Q: The target is a DUF469 family protein from Pseudomonas, with this sequence: MLSSQIQELGFELNLGFKEDLSDEAIDAFLDAFLAEAMDANGLDYVGGDDFGLVCLANRGSVSEEQRATVEAWLKGRNELTTIEVSPLLDAWYPEKPINPAS

The starting nanobody, numbered sequentially along its chain, is: QVQLQESGGGLVQAGGSLRLSCAVSGSDFGSLVLGWYRQAPGKQREFVASIFLSGLSKYRDSVKGRFTISRDNAKNTVYLQMNSLKPEDTAVYYCNAEDLRLMRYGNGEDYWGQGTQVTVSS

A: All structures and binding effects discussed here come from computation, and none is an experimental measurement.

Q: The first change is R101→I in the binder's CDR3, where the arginine lies against target W92. How does it fare?

A: The design ranks better and becomes the incumbent, the one to beat. I101 rests on target A91 and Y93, and binder L100 and Y105 pick up contacts with target V46 and Y93. A compact hydrocarbon probably suits this largely nonpolar patch better than a long, charged side chain.

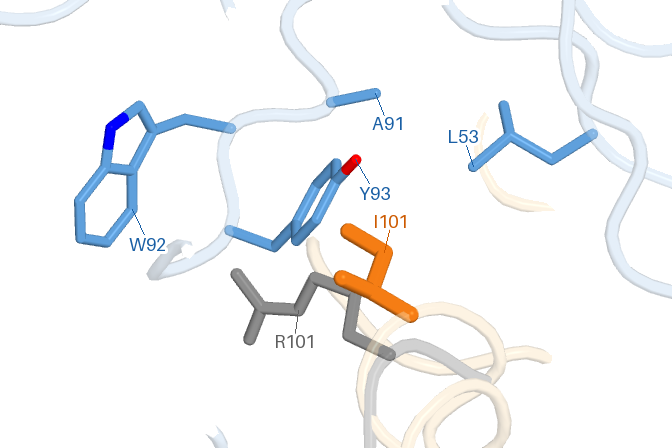
R101→I near target A91, W92 and Y93, with the old binder overlaid on the new pose, the old side chain gray, the new one orange and target residues blue. Throughout, dashed lines are the polar contacts of just the one model drawn; the text follows the consensus of the predictions, so the two can differ.

Q: In CDR2, binder L53 touches target L89 and hydrogen-bonds to target E12 through its backbone. What does L53→A do?

A: It is predicted to bind better, so the alanine stays. The backbone bond survives, and A53 sits against target P94. Binder S31 also reaches P94 and binder N73 bonds to target E95, though I101 and Y105 leave target Y93. A smaller side chain may let the neighboring loops settle closer.

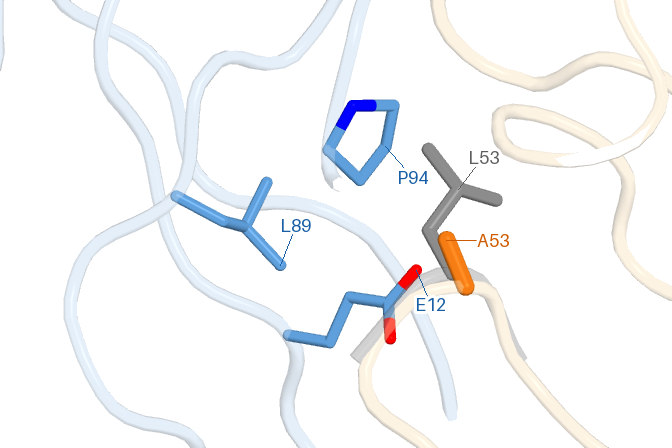
Binder L53→A with target E12, L89 and P94.

Q: What about S31→L in CDR1, where the serine touches target P94?

A: That ranks far worse, and the serine remains. Leucine reaches target L53, L89, A91 and P94, but binder L100 loses target G52 and L53, and binder D28 loses target Y93. The leucine may gain its contacts by displacing a neighbor.

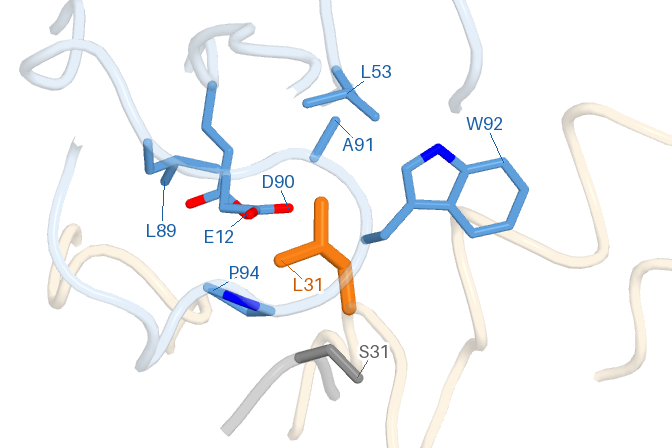
S31→L among target L53, L89, A91 and P94.

Q: Binder I101 now nestles against target L53, A91 and W92. How does I101→E compare?

A: Predicted binding falls sharply, and the change is dropped. No reliable pose emerges, so there are no new contacts to read. Burying a carboxylate among nonpolar groups would be costly, which is a plausible cause.

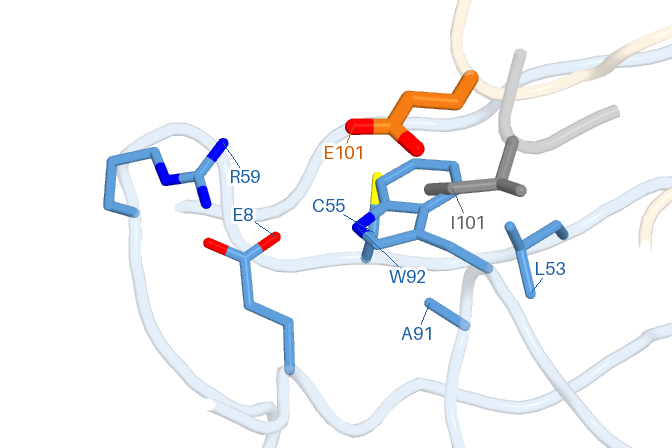
I101→E with target L53, A91 and W92.

Q: Y105 in CDR3 hydrogen-bonds to target E8 and lies against both E8 and W92. What happens with Y105→G?

A: The design ranks far below the incumbent, and its placement on the target is uncertain. Glycine offers neither a ring nor a hydroxyl, and it may also loosen the loop.

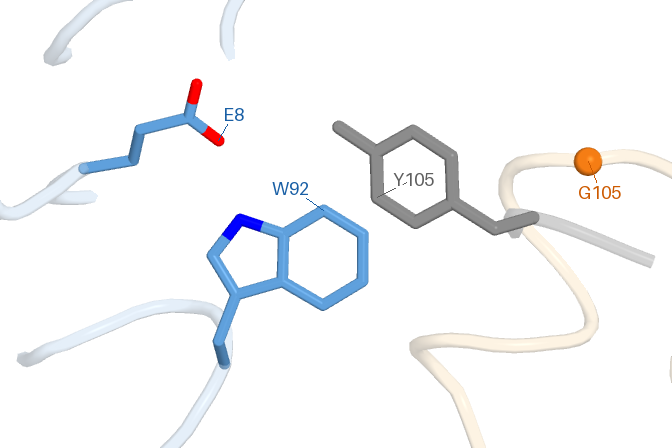
Y105→G beside target E8 and W92.

Q: And L100→Y, at a CDR3 position that covers target G52 and L53?

A: It is predicted to bind much worse, so leucine stays. The tyrosine keeps target L53 and hydrogen-bonds to target E12, but binder R104 loses its salt bridge to target E8, and binder D28 and S31 lose target Y93 and P94. The larger, polar-tipped ring seems to unsettle the surrounding fit.

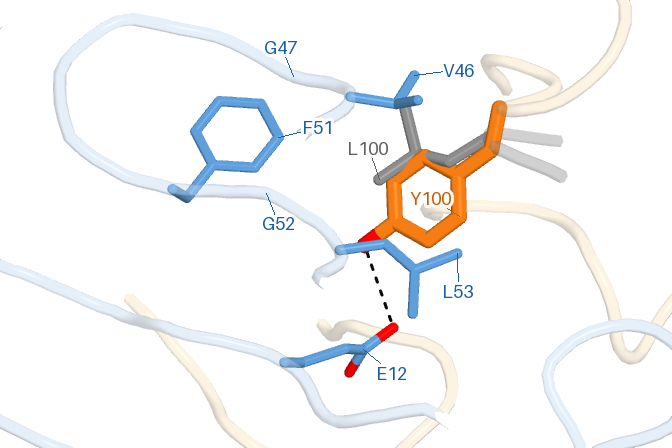
L100→Y with target E12, G52 and L53.

Q: R104 in CDR3 forms salt bridges with target E8 and D44, lies along V46 and C55, and bonds to the backbone of target L56. What comes of R104→K?

A: The two rank about level, and the incumbent keeps its arginine. Lysine retains all of that except the D44 bridge, while binder Y105 gains target R59. Either long, positive side chain appears able to cross the nonpolar surface and reach polar partners.

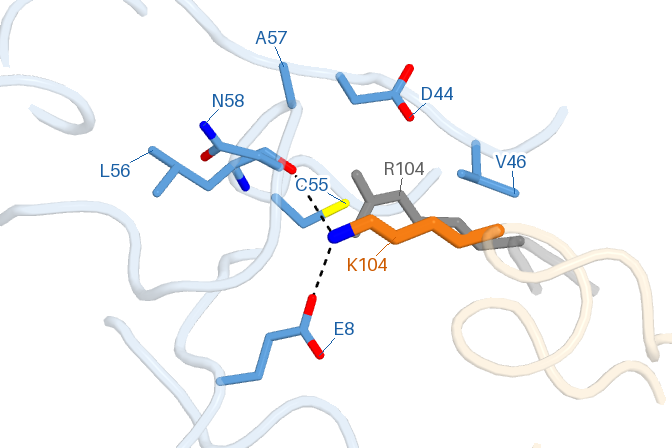
R104→K with target E8, D44, V46, C55 and L56.

Q: How about I101→L, swapping the residue on target L53, A91 and W92 for its isomer?

A: This ranks worse and is set aside. Leucine touches the same target residues, but binder Y105 loses its hydrogen bond and packing with target E8. Shape evidently counts as well as hydrophobicity, perhaps because isoleucine's branch near the backbone helps position the loop.

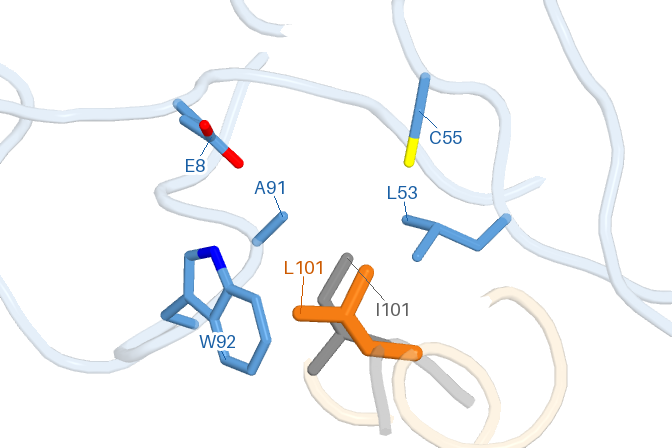
I101→L against target L53, A91 and W92, with E8 nearby.

Q: F52 in CDR2 meets target N14 and F51. What is the effect of F52→Y?

A: The change is predicted to diminish binding greatly and is not kept. Tyrosine holds only F51, and elsewhere the binder's D28, N73 and I101 lose target Y93, E95 and L53, respectively. There may be no room for the added hydroxyl.

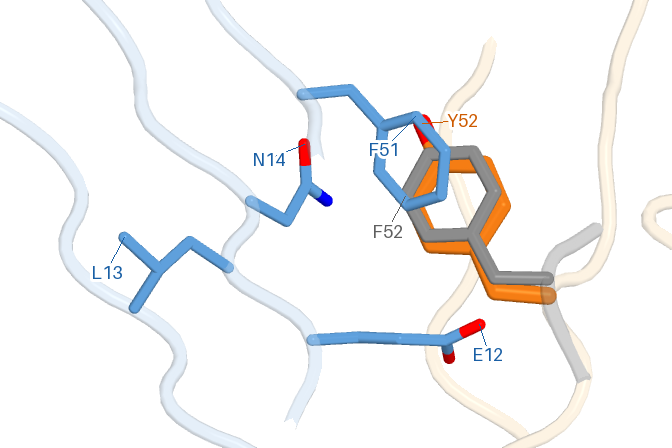
F52→Y beside target N14 and F51.

Q: Y105→N puts a small polar residue where the tyrosine engages target E8 and W92. Where does that rank?

A: Far worse than the incumbent. Asparagine finds no lasting contact, binder L102 comes off target W92, and binder R104 loses its bridge to target D44. Taken with the glycine result, this suggests that tyrosine's reach and ring support this stretch of CDR3.

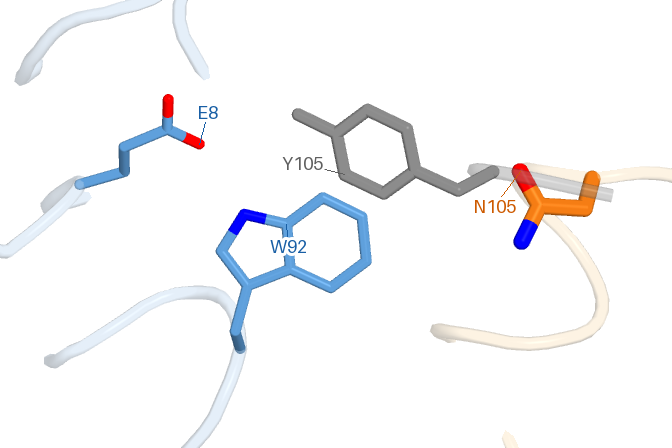
Y105→N with target E8 and W92.

Q: What does L100→R do to the position over target G52 and L53?

A: The design is predicted to bind far worse, and leucine is retained. No dependable pose is found. Like tyrosine, arginine is larger and more polar than leucine, which probably fits this nonpolar spot poorly.

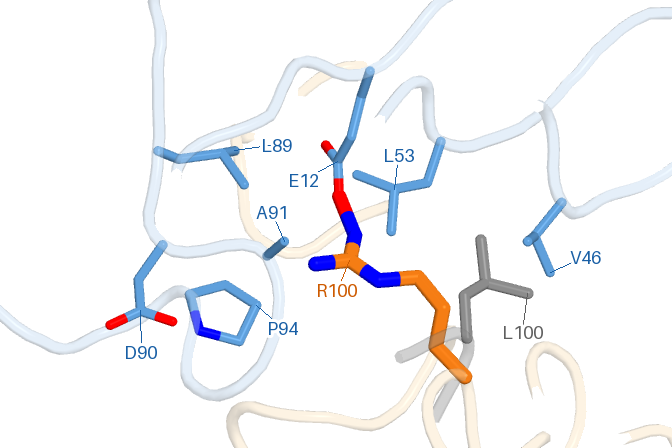
L100→R near target E12, V46 and L53.

Q: Next is S31→R, replacing the CDR1 serine that touches target P94. What is the result?

A: It is predicted to boost binding greatly, and this design becomes the incumbent. R31 lies against target W92 and P94 and hydrogen-bonds to the W92 backbone, although binder D28 gives up target Y93. Its flexible stem can pack while its tip donates a hydrogen bond, a combination leucine cannot offer.

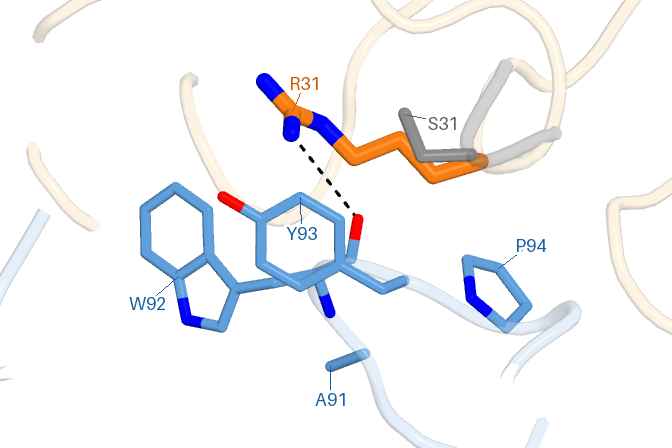
S31→R beside target W92, Y93 and P94.

Q: Binder R104 here bridges to target D44, lies on V46 and C55, and bonds to the backbone of target L56. How does R104→T fare?

A: It ranks worse, so arginine stays. Threonine only grazes D44, V46 and C55, and binder Y105 no longer packs against target E8. Since lysine was tolerated, the missing length and positive charge are the likely cause, though this design cannot separate them.

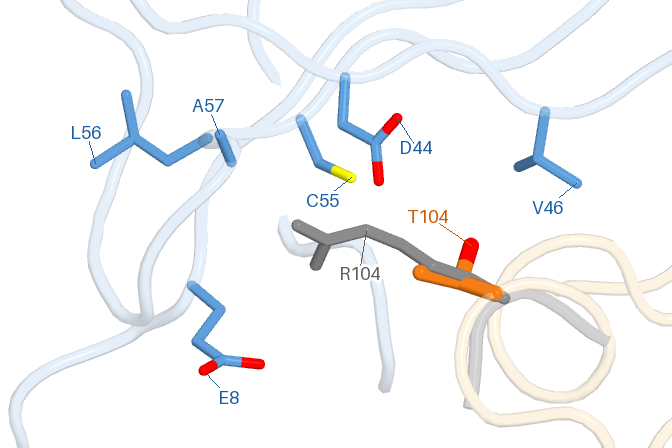
R104→T with target D44, V46, C55 and L56.

Q: What about R31→W, given that the arginine touches target W92 and P94 and bonds to the W92 backbone?

A: Predicted binding is much worse, and the incumbent stands. The binder has no trustworthy pose. A broad, rigid ring presumably cannot follow the path of arginine's slender chain.

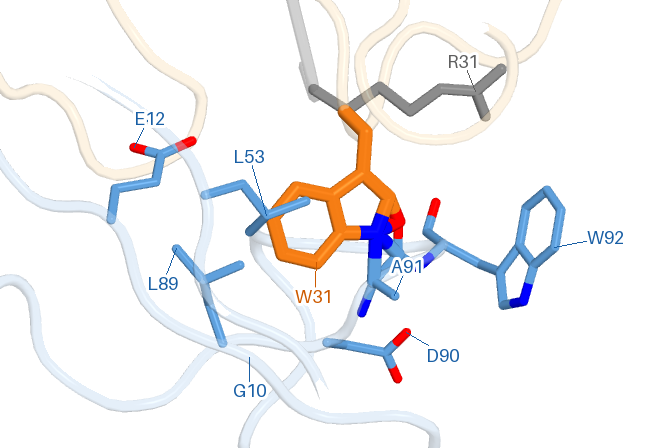
R31→W near target L89, A91 and W92.

Q: And R31→V, at that same position beside target W92 and P94?

A: It too ranks far worse. Valine touches only P94 and cannot make the hydrogen bond. In CDR3, I101 loses target L53, L102 loses target W92, and Y105 loses its bond to target E8. Every hydrophobic replacement tried here fares poorly, which points to arginine's combination of reach and polarity.

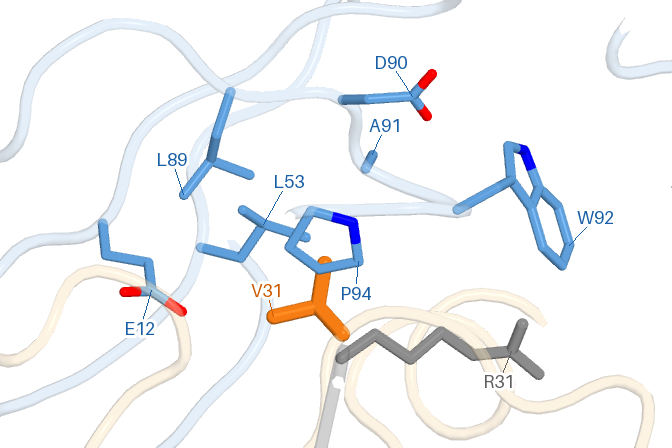
R31→V with target W92 and P94.

Q: F52→L replaces the CDR2 ring that contacts target N14 and F51. How does it compare?

A: The design is predicted to bind better and takes over as the incumbent. L52 sits against target E12 and F51, while binder S50 gains target F51 and binder L100 gains target G47. Set beside the tyrosine result, this suggests a tight site where a smaller nonpolar residue lets its neighbors approach.

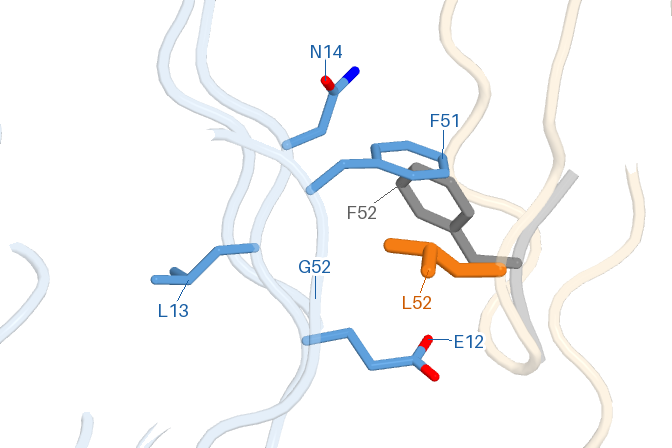
F52→L with target E12, N14 and F51.

Q: Binder A53 touches target P94, with its backbone bonded to target E12. What happens when A53→L restores the starting residue?

A: It ranks worse, and alanine is kept. Leucine preserves the backbone bond and packs against target E12, L89 and P94, but binder R31 loses both P94 and its bond to the W92 backbone. The extra bulk probably crowds the arginine, and the preference for alanine matches the earlier comparison.

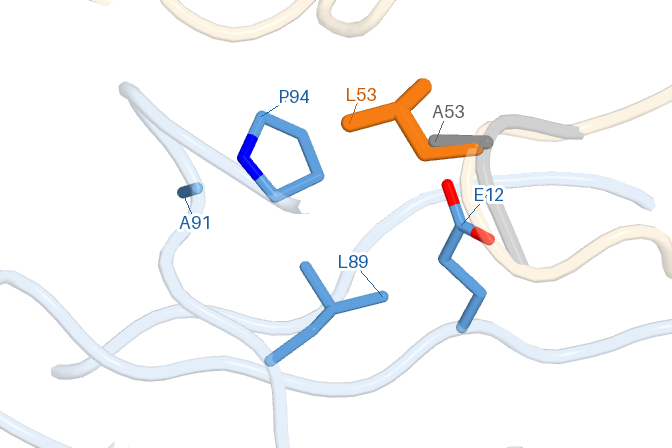
A53→L beside target E12, L89 and P94.

Q: Which design comes out best overall?

A: The one carrying S31→R, F52→L, L53→A and R101→I. It ranks far better than the start, and its interface is predicted with confidence.

Its sequence is: QVQLQESGGGLVQAGGSLRLSCAVSGSDFGRLVLGWYRQAPGKQREFVASILASGLSKYRDSVKGRFTISRDNAKNTVYLQMNSLKPEDTAVYYCNAEDLILMRYGNGEDYWGQGTQVTVSS

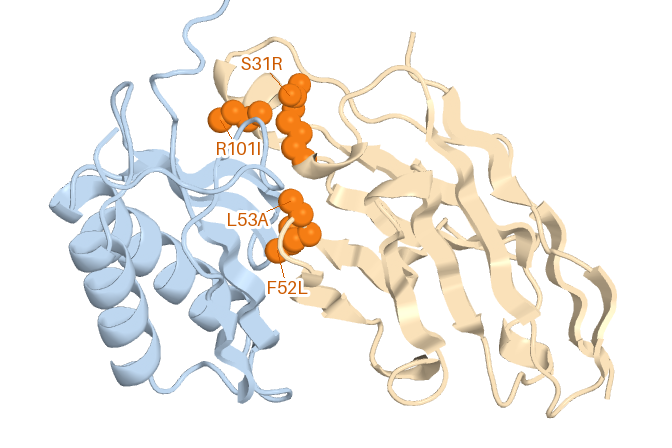
The whole final complex, with the target pale blue, the binder pale orange and the side chains that differ from the start as orange spheres.

Q: What does this target want from a binder?

A: The predictions favor a CDR2 that lies close along the target's strand. The backbones of binder A53 and S54 bond to target E12, that of binder S57 bonds to target N14, and binder K58 pairs with target D50. Positions 54, 57 and 58 were never varied, so their value is inferred from the structure alone. Within this loop, modest size is preferred: leucine at 52, against target F51, and alanine at 53, against target P94.

In CDR3, they favor well-fitting aliphatic residues, with leucine at 100 over target V46, G47, G52 and L53, and isoleucine at 101 against target A91 and W92. Position 104 does best with a long, positive side chain, arginine or lysine, reaching toward the acidic target residues E8 and D44. Tyrosine at 105 links target E8 and W92. In CDR1, arginine at 31 packs on target W92 and P94 and bonds to the W92 backbone.

They disfavor charge at binder positions 100 and 101, tyrosine at 52 or 100, extra bulk at 53, hydrophobic residues at 31, and short side chains at 104 or 105. A larger side chain that adds contacts of its own often ranks worse when its neighbors lose theirs.